Biochemist: The target is a YqcC-like domain-containing protein from Vibrionales, and the binder is a 64-residue minibinder.

Target sequence: MTAATLFVLLQQLEDELRQSGVWQTAAPAEHALQSTQPFALDTLEPHEWLQWIFLPRMQQMIEQQMTLPSGFLLSPYFEEVWKEREEFAAVMLVLNRIDKVCQ

Starting design: SRYKRENGRLTPEEEEELARDFGRLIKFENEYIRPDPFDLTDEEIEEKAKEIARELNEGKLRRQ

Predicted structure:
């Protein structure tokens, strides 16, 4: 896995979130971002976790040349929560690509 | 779809597979994503992952 490949995929993830109509211009409340639950399940929608927590942190790791994570899969969670949400089909394709690269 | 399901729900085997994937994802979030890692053991993470998978299968984790 290379940082350049992941960087491109993270940009594609943002692009598809925008095209799905869920990209937000105002951040959630501070307490929502500081949830103690996995994936901020109690305070954030799945797309909000991607936009406000996952993307900024992954981009920060690339910018700081940190060791990139591997051995995780995003798709099982998002595929289940979005199983009847066809508007996220393009986002799911990018998540699958991220899974493949980070495997 | 990743799962075949029976009666609109994940089978017990599918739910268990989902729980294992969630456990790995929670560990990833804790190690790399959170600025303040969870104070949970691996066993507690696995239990949380099973709970989340069950709640998703039962339709209880939907957001408005």
């Amino acid at each position: 896995m290379t940082a350049a490949t992941l960087f491109v995929l993270l940009q594609q993830l943002e692009d598809e979130l925008r095209q799905s109509g869920v990209w937000q211009t105002a951040a959630p409340a501070e307490h929502a971002l500081q949830s103690t639950q996995p994936f901020a399940l109690d305070t954030l929608e799945p797309h909000e976790w991607l936009q406000w927590i996952f993307l900024p942190r992954m981009q920060q790791m690339i910018e700081q040349q940190m060791t990139l994570p591997s051995g995780f899969l995003l798709s099982p969670y998002f595929e289940e929560v979005w199983k009847e949400r066809e508007e996220f089909a393009a986002v799911m394709l990018v998540l699958n690509r991220i899974d493949k690269v980070c495997q | 779809s990743r799962y075949k399901r029976e009666n609109g729900r994940l089978t017990p085997e599918e739910e268990e597979e989902l729980a294992r994937d969630f456990g790995r994802l929670i560990k990833f979030e804790n190690e790399y994503i959170r600025p303040d890692p969870f104070d949970l053991t691996d066993e507690e993470i696995e239990e949380k992952a099973k709970e989340i998978a069950r709640e998703l299968n039962e339709g209880k984790l939907r957001r408005q």

How does the binder sit?

Structural biologist: Every structure and outcome here is computed, and none is measured. The binder's first helix lays L25, F28 and E29 against an aromatic-rich target surface that includes F39, W49, F54 and F72. Its second helix reaches target P38, L41 and Y77, while binder R2 and R5 form salt bridges with target E79 and E80. Each step is compared with the reference, meaning the best design so far.

Biochemist: What does the binder substitution F28M do?

Structural biologist: Predicted binding is far weaker. The phenylalanine rests against target F54, P69 and F72, and with methionine the binder cannot be placed reliably. A flexible chain probably replaces that flat ring poorly.

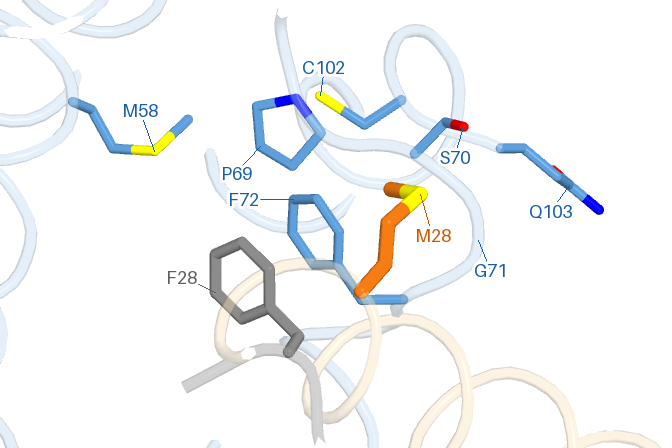
F28M laid onto the earlier pose near target M58, P69 and F72, with the old side chain gray, the new one orange and target residues blue. The close-ups each come from a single predicted structure, whose polar contacts are dashed; the text goes by what most predictions agree on, which may be fewer bonds.

Biochemist: And F38T, in the loop between the helices?

Structural biologist: Predicted binding is about the same. Threonine gives up the ring's packing against target T36, Q37 and P38, while binder R34 picks up T36. The ring seems dispensable, but the reference stays.

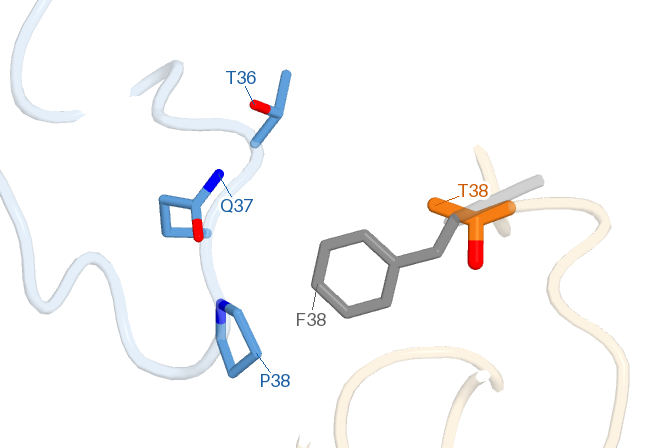
F38T beside target T36, Q37 and P38.

Biochemist: What about E29D?

Structural biologist: It is predicted to weaken binding greatly. Glutamate lies against target P38, F39 and W49, hydrogen-bonding to W49 and the F39 backbone. The variant has no dependable pose. Aspartate keeps the charge but is one carbon shorter, so it probably cannot reach those partners.

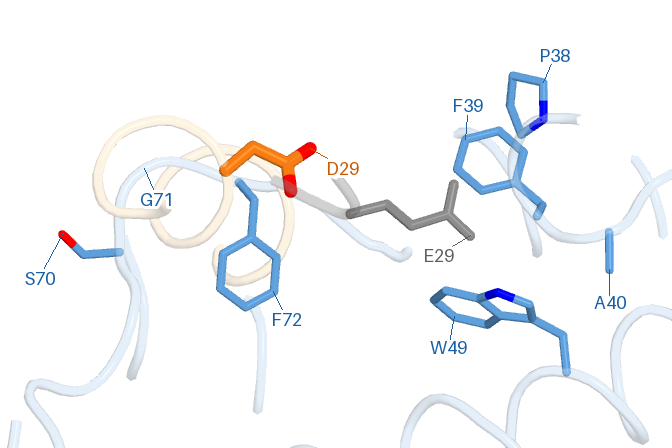
E29D overlaid on the earlier pose, with target P38, F39 and W49.

Biochemist: How does R63G fare?

Structural biologist: Predicted binding is stronger, and this becomes the reference. The arginine has no lasting contact, whereas the glycine backbone hydrogen-bonds to target R85. Neighbouring binder R62 also gains bonds to the backbone of target L41 and D42, and touches T43. Glycine's flexibility may let the tail settle.

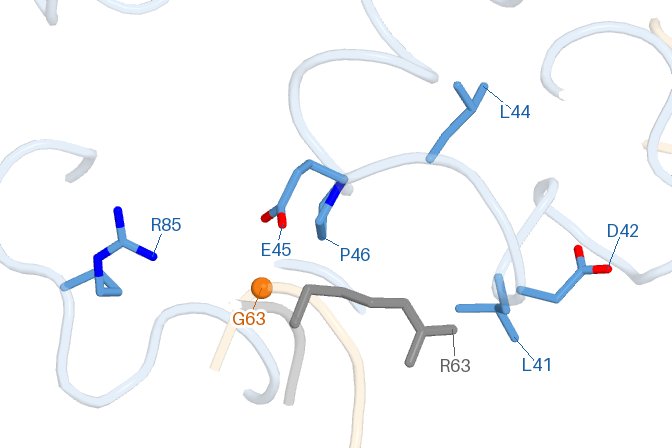
R63G with target L41, D42 and R85.

Biochemist: What happens with F22M?

Structural biologist: This is predicted to strengthen binding, so it is carried forward too. Both side chains touch target F39 and Y77, but binder L25 now gains target Y77, binder I26 gains target F39, and binder F38 gains target T36. Methionine perhaps gives its neighbours room to fit more closely.

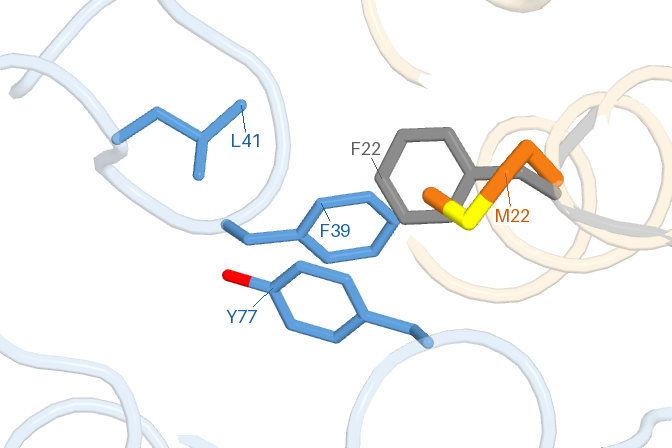
F22M beside target F39, L41 and Y77.

Biochemist: And Y32R?

Structural biologist: Binding is predicted to be much weaker. Tyrosine leans on target M61 and P69, and its backbone bonds to target R57. Arginine keeps none of this, and distant binder R2 loses contacts with target S75, P76 and E79. A charged side chain probably suits that nonpolar patch badly.

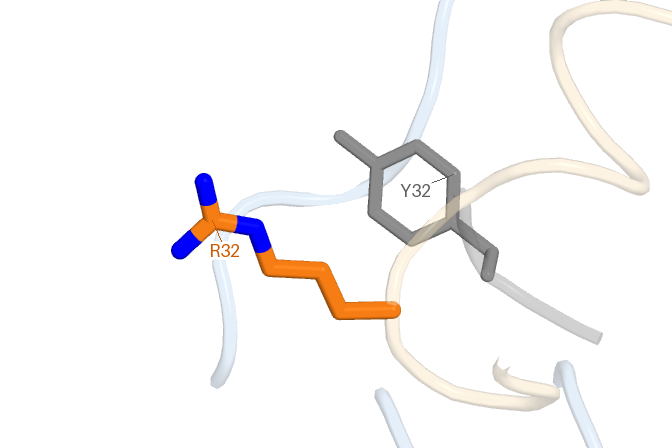
Y32R, with the old binder laid onto the new pose.

Biochemist: What about Y32F?

Structural biologist: Predicted binding hardly changes. Phenylalanine preserves the contacts with target R57, M61 and P69, suggesting that the ring matters more than the hydroxyl. The reference keeps tyrosine.

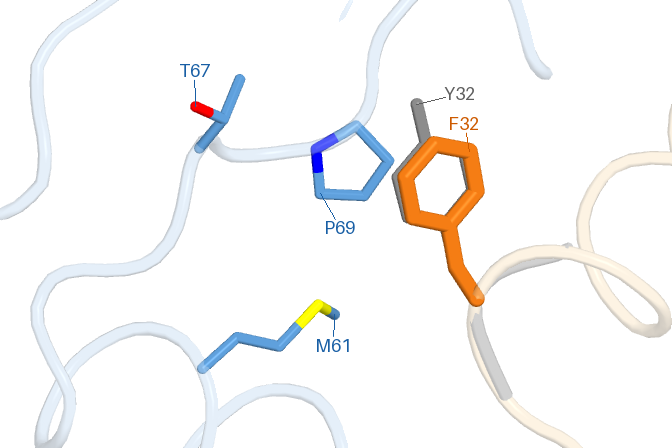
Y32F near target M61, T67 and P69.

Biochemist: What does Q64W do?

Structural biologist: It is predicted to weaken binding. Glutamine bonds to the backbone of target E80 and touches V81. Tryptophan lies on target L41 instead, and binder R62 loses its hold on target L41, D42 and T43. Although binder L25 gains target F72, the bulky ring appears to unsettle the tail.

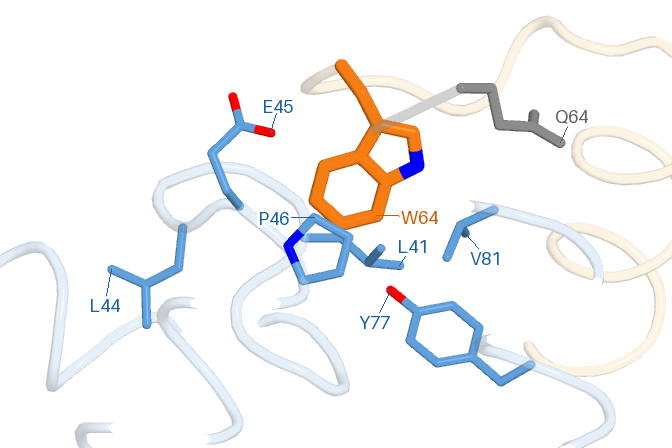
Q64W near target L41, Y77 and V81, with the old binder laid onto the new pose.

Biochemist: And the pair F38G/N57G?

Structural biologist: Predicted binding stays level, so neither is kept. Binder position 38 loses its packing, while the G57 backbone bonds to target K83. Binder R34 shifts from target S35 to T36, and binder I33 loses target M58. Gains and losses may cancel.

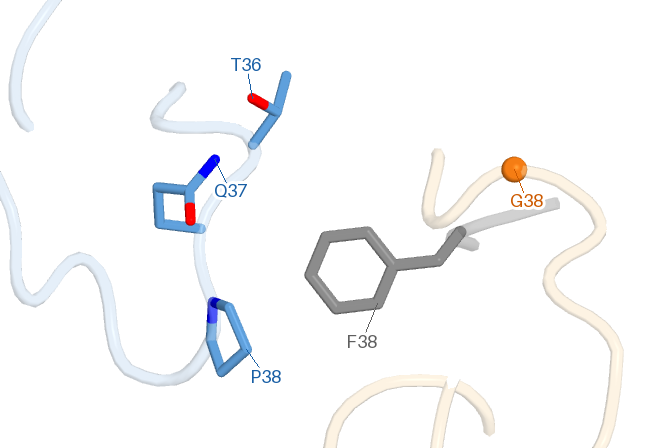
F38G with target T36, Q37 and P38.

Biochemist: How does F28V come out?

Structural biologist: Predicted binding is far weaker, with no trustworthy placement of the binder. Short, branched valine presumably cannot span target F54, P69 and F72. Together with methionine, it suggests that being hydrophobic is not enough here.

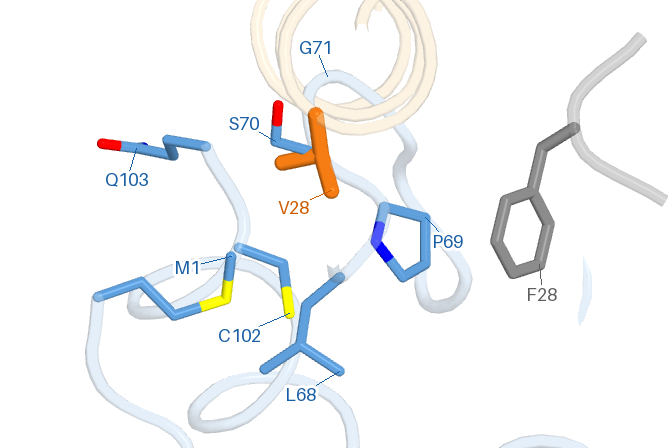
F28V superimposed on the earlier pose, near target P69, S70 and G71.

Biochemist: What about F38L/L61I?

Structural biologist: The pair is predicted to strengthen binding, and both join the reference. Binder L38 retains only target T36, while position 61 goes from grazing target L41 to resting on V81. Binder R34 adds packing on target T36 and bonds to the T36 and Q37 backbone. These gains may outweigh the loss of binder R2's backbone bond to target E79 and binder L18's contact with target E80. Neither substitution can be credited alone.

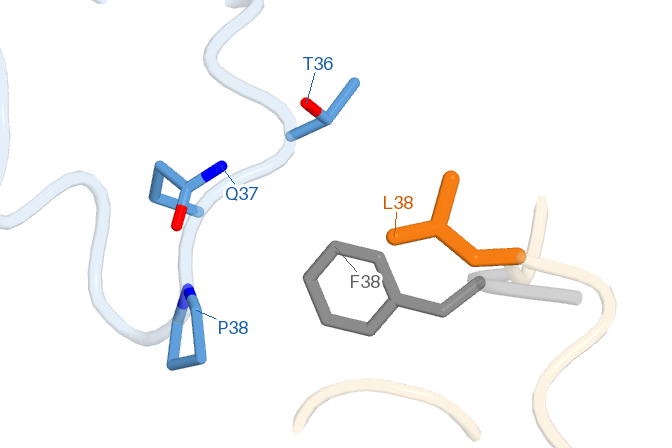
F38L beside target T36, Q37 and P38.

Biochemist: And R34P?

Structural biologist: Predicted binding weakens sharply. Arginine bonds to the backbone of target S35, T36 and Q37, and the proline variant finds no convincing pose. Proline cannot donate those hydrogen bonds and may also distort the binder's loop.

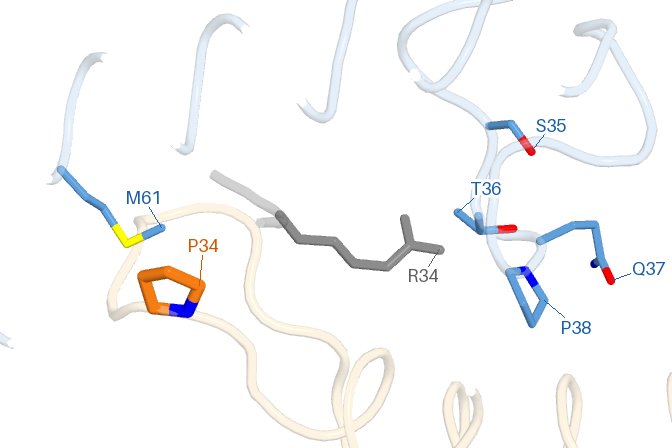
R34P laid onto the earlier pose, with target S35, T36 and Q37.

Biochemist: What does S1K/P35E do?

Structural biologist: It leaves predicted binding essentially unchanged. Neither position engages the target steadily before or after, which probably explains why the new charges matter little. The reference stands.

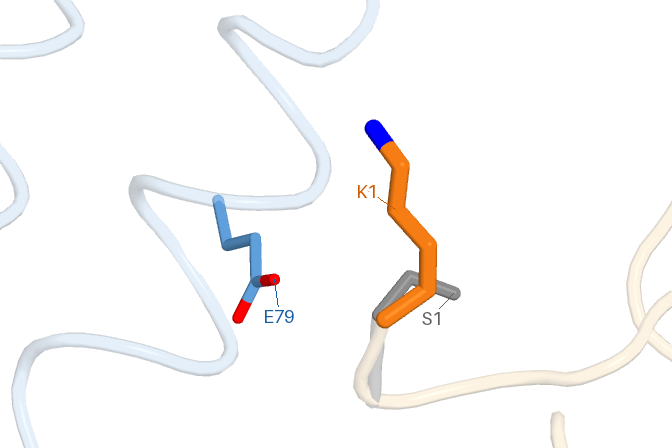
S1K with target E79.

Biochemist: How about R5K?

Structural biologist: Predicted binding is similar, and arginine stays. Lysine keeps both the salt bridge to target E80 and the nearness to positively charged target K83. Binder R2, Y3 and L56 gain contacts with target E79, E80 and K83 respectively, without evident benefit.

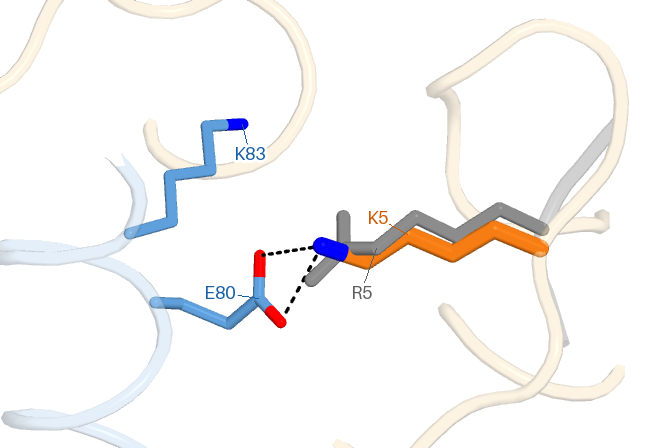
R5K near target E80 and K83.

Biochemist: And Y3N/I33Y?

Structural biologist: This step is predicted to weaken binding greatly. Binder Y3 only brushes target P76 and E80, and asparagine makes no stable contact. Binder I33 sits against target R57 and M58, whereas tyrosine meets target I53 instead. Binder R2 also loses target P76. An oversized ring at 33 is a plausible cause, but the two substitutions are not separated.

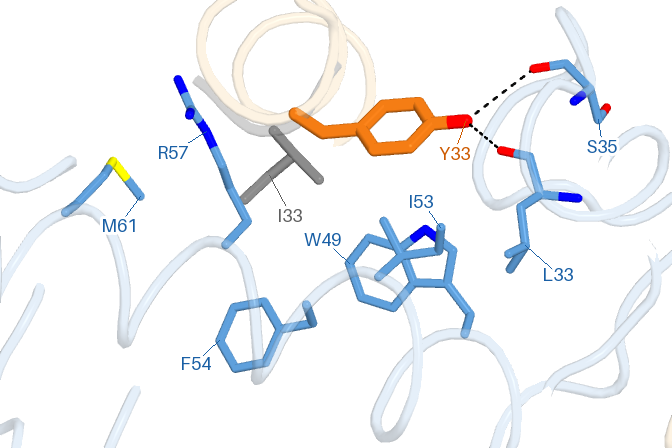
I33Y among target I53, F54 and R57.

Biochemist: What happens with L25F?

Structural biologist: There is little change in predicted binding, so leucine remains. Phenylalanine keeps target F39 and L74 and trades Y77 for W49. Binder M22 and I26 lose target F39, and binder F28 loses target F54. Meanwhile binder M22 gains target P76, and binder I52 and I61 gain target Y77. The packing seems to rearrange without net gain.

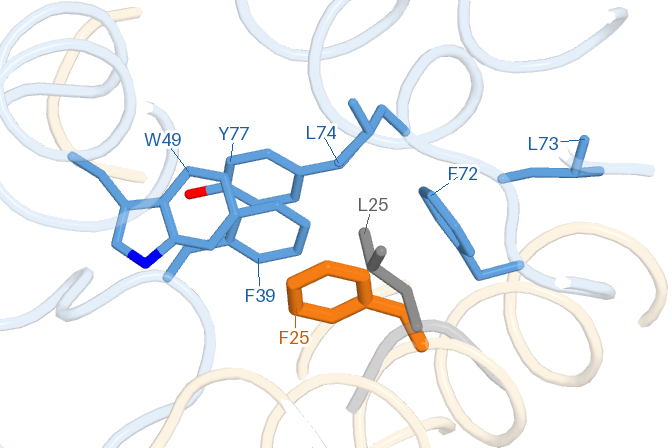
L25F among target F39, W49, L74 and Y77.

Biochemist: Which design ranks best overall?

Structural biologist: The one carrying F22M/F38L/L61I/R63G. Its predicted binding is far stronger than the starting design's, and its interface is modelled with confidence.

Its sequence: SRYKRENGRLTPEEEEELARDMGRLIKFENEYIRPDPLDLTDEEIEEKAKEIARELNEGKIRGQ

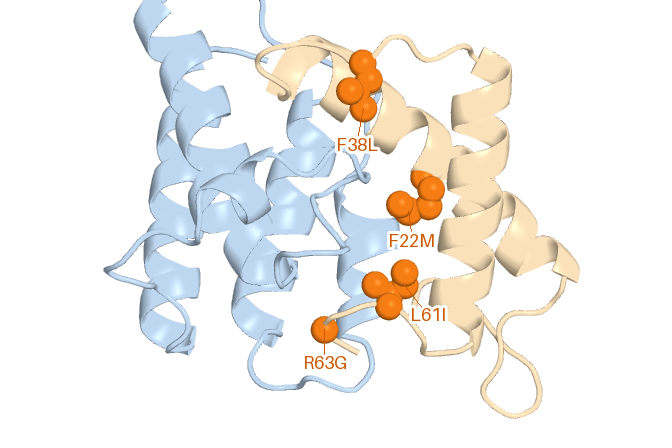
The whole final complex, with the target pale blue, the binder pale orange and side chains that differ from the start as orange spheres.

Biochemist: So what does this target want from a binder?

Structural biologist: The predictions favor a first helix with phenylalanine at 28 against target F54, P69 and F72, glutamate at 29 reaching target W49 and the F39 backbone, and tyrosine or phenylalanine at 32. Methionine is preferred to phenylalanine at 22, while 25 accepts leucine or phenylalanine. In the loops, they favor arginine at 34 along the backbone of target S35 to Q37, and glycine at 63, with binder R62 and Q64 bonding to the target backbone. Binder position 38 is tolerant, with leucine favored alongside isoleucine at 61, and position 5 takes arginine or lysine.

They argue against methionine or valine at 28, a shorter acid at 29, arginine at 32, proline at 34 and tryptophan at 64. Tyrosine at 33 is also suspect, at least when paired with asparagine at 3.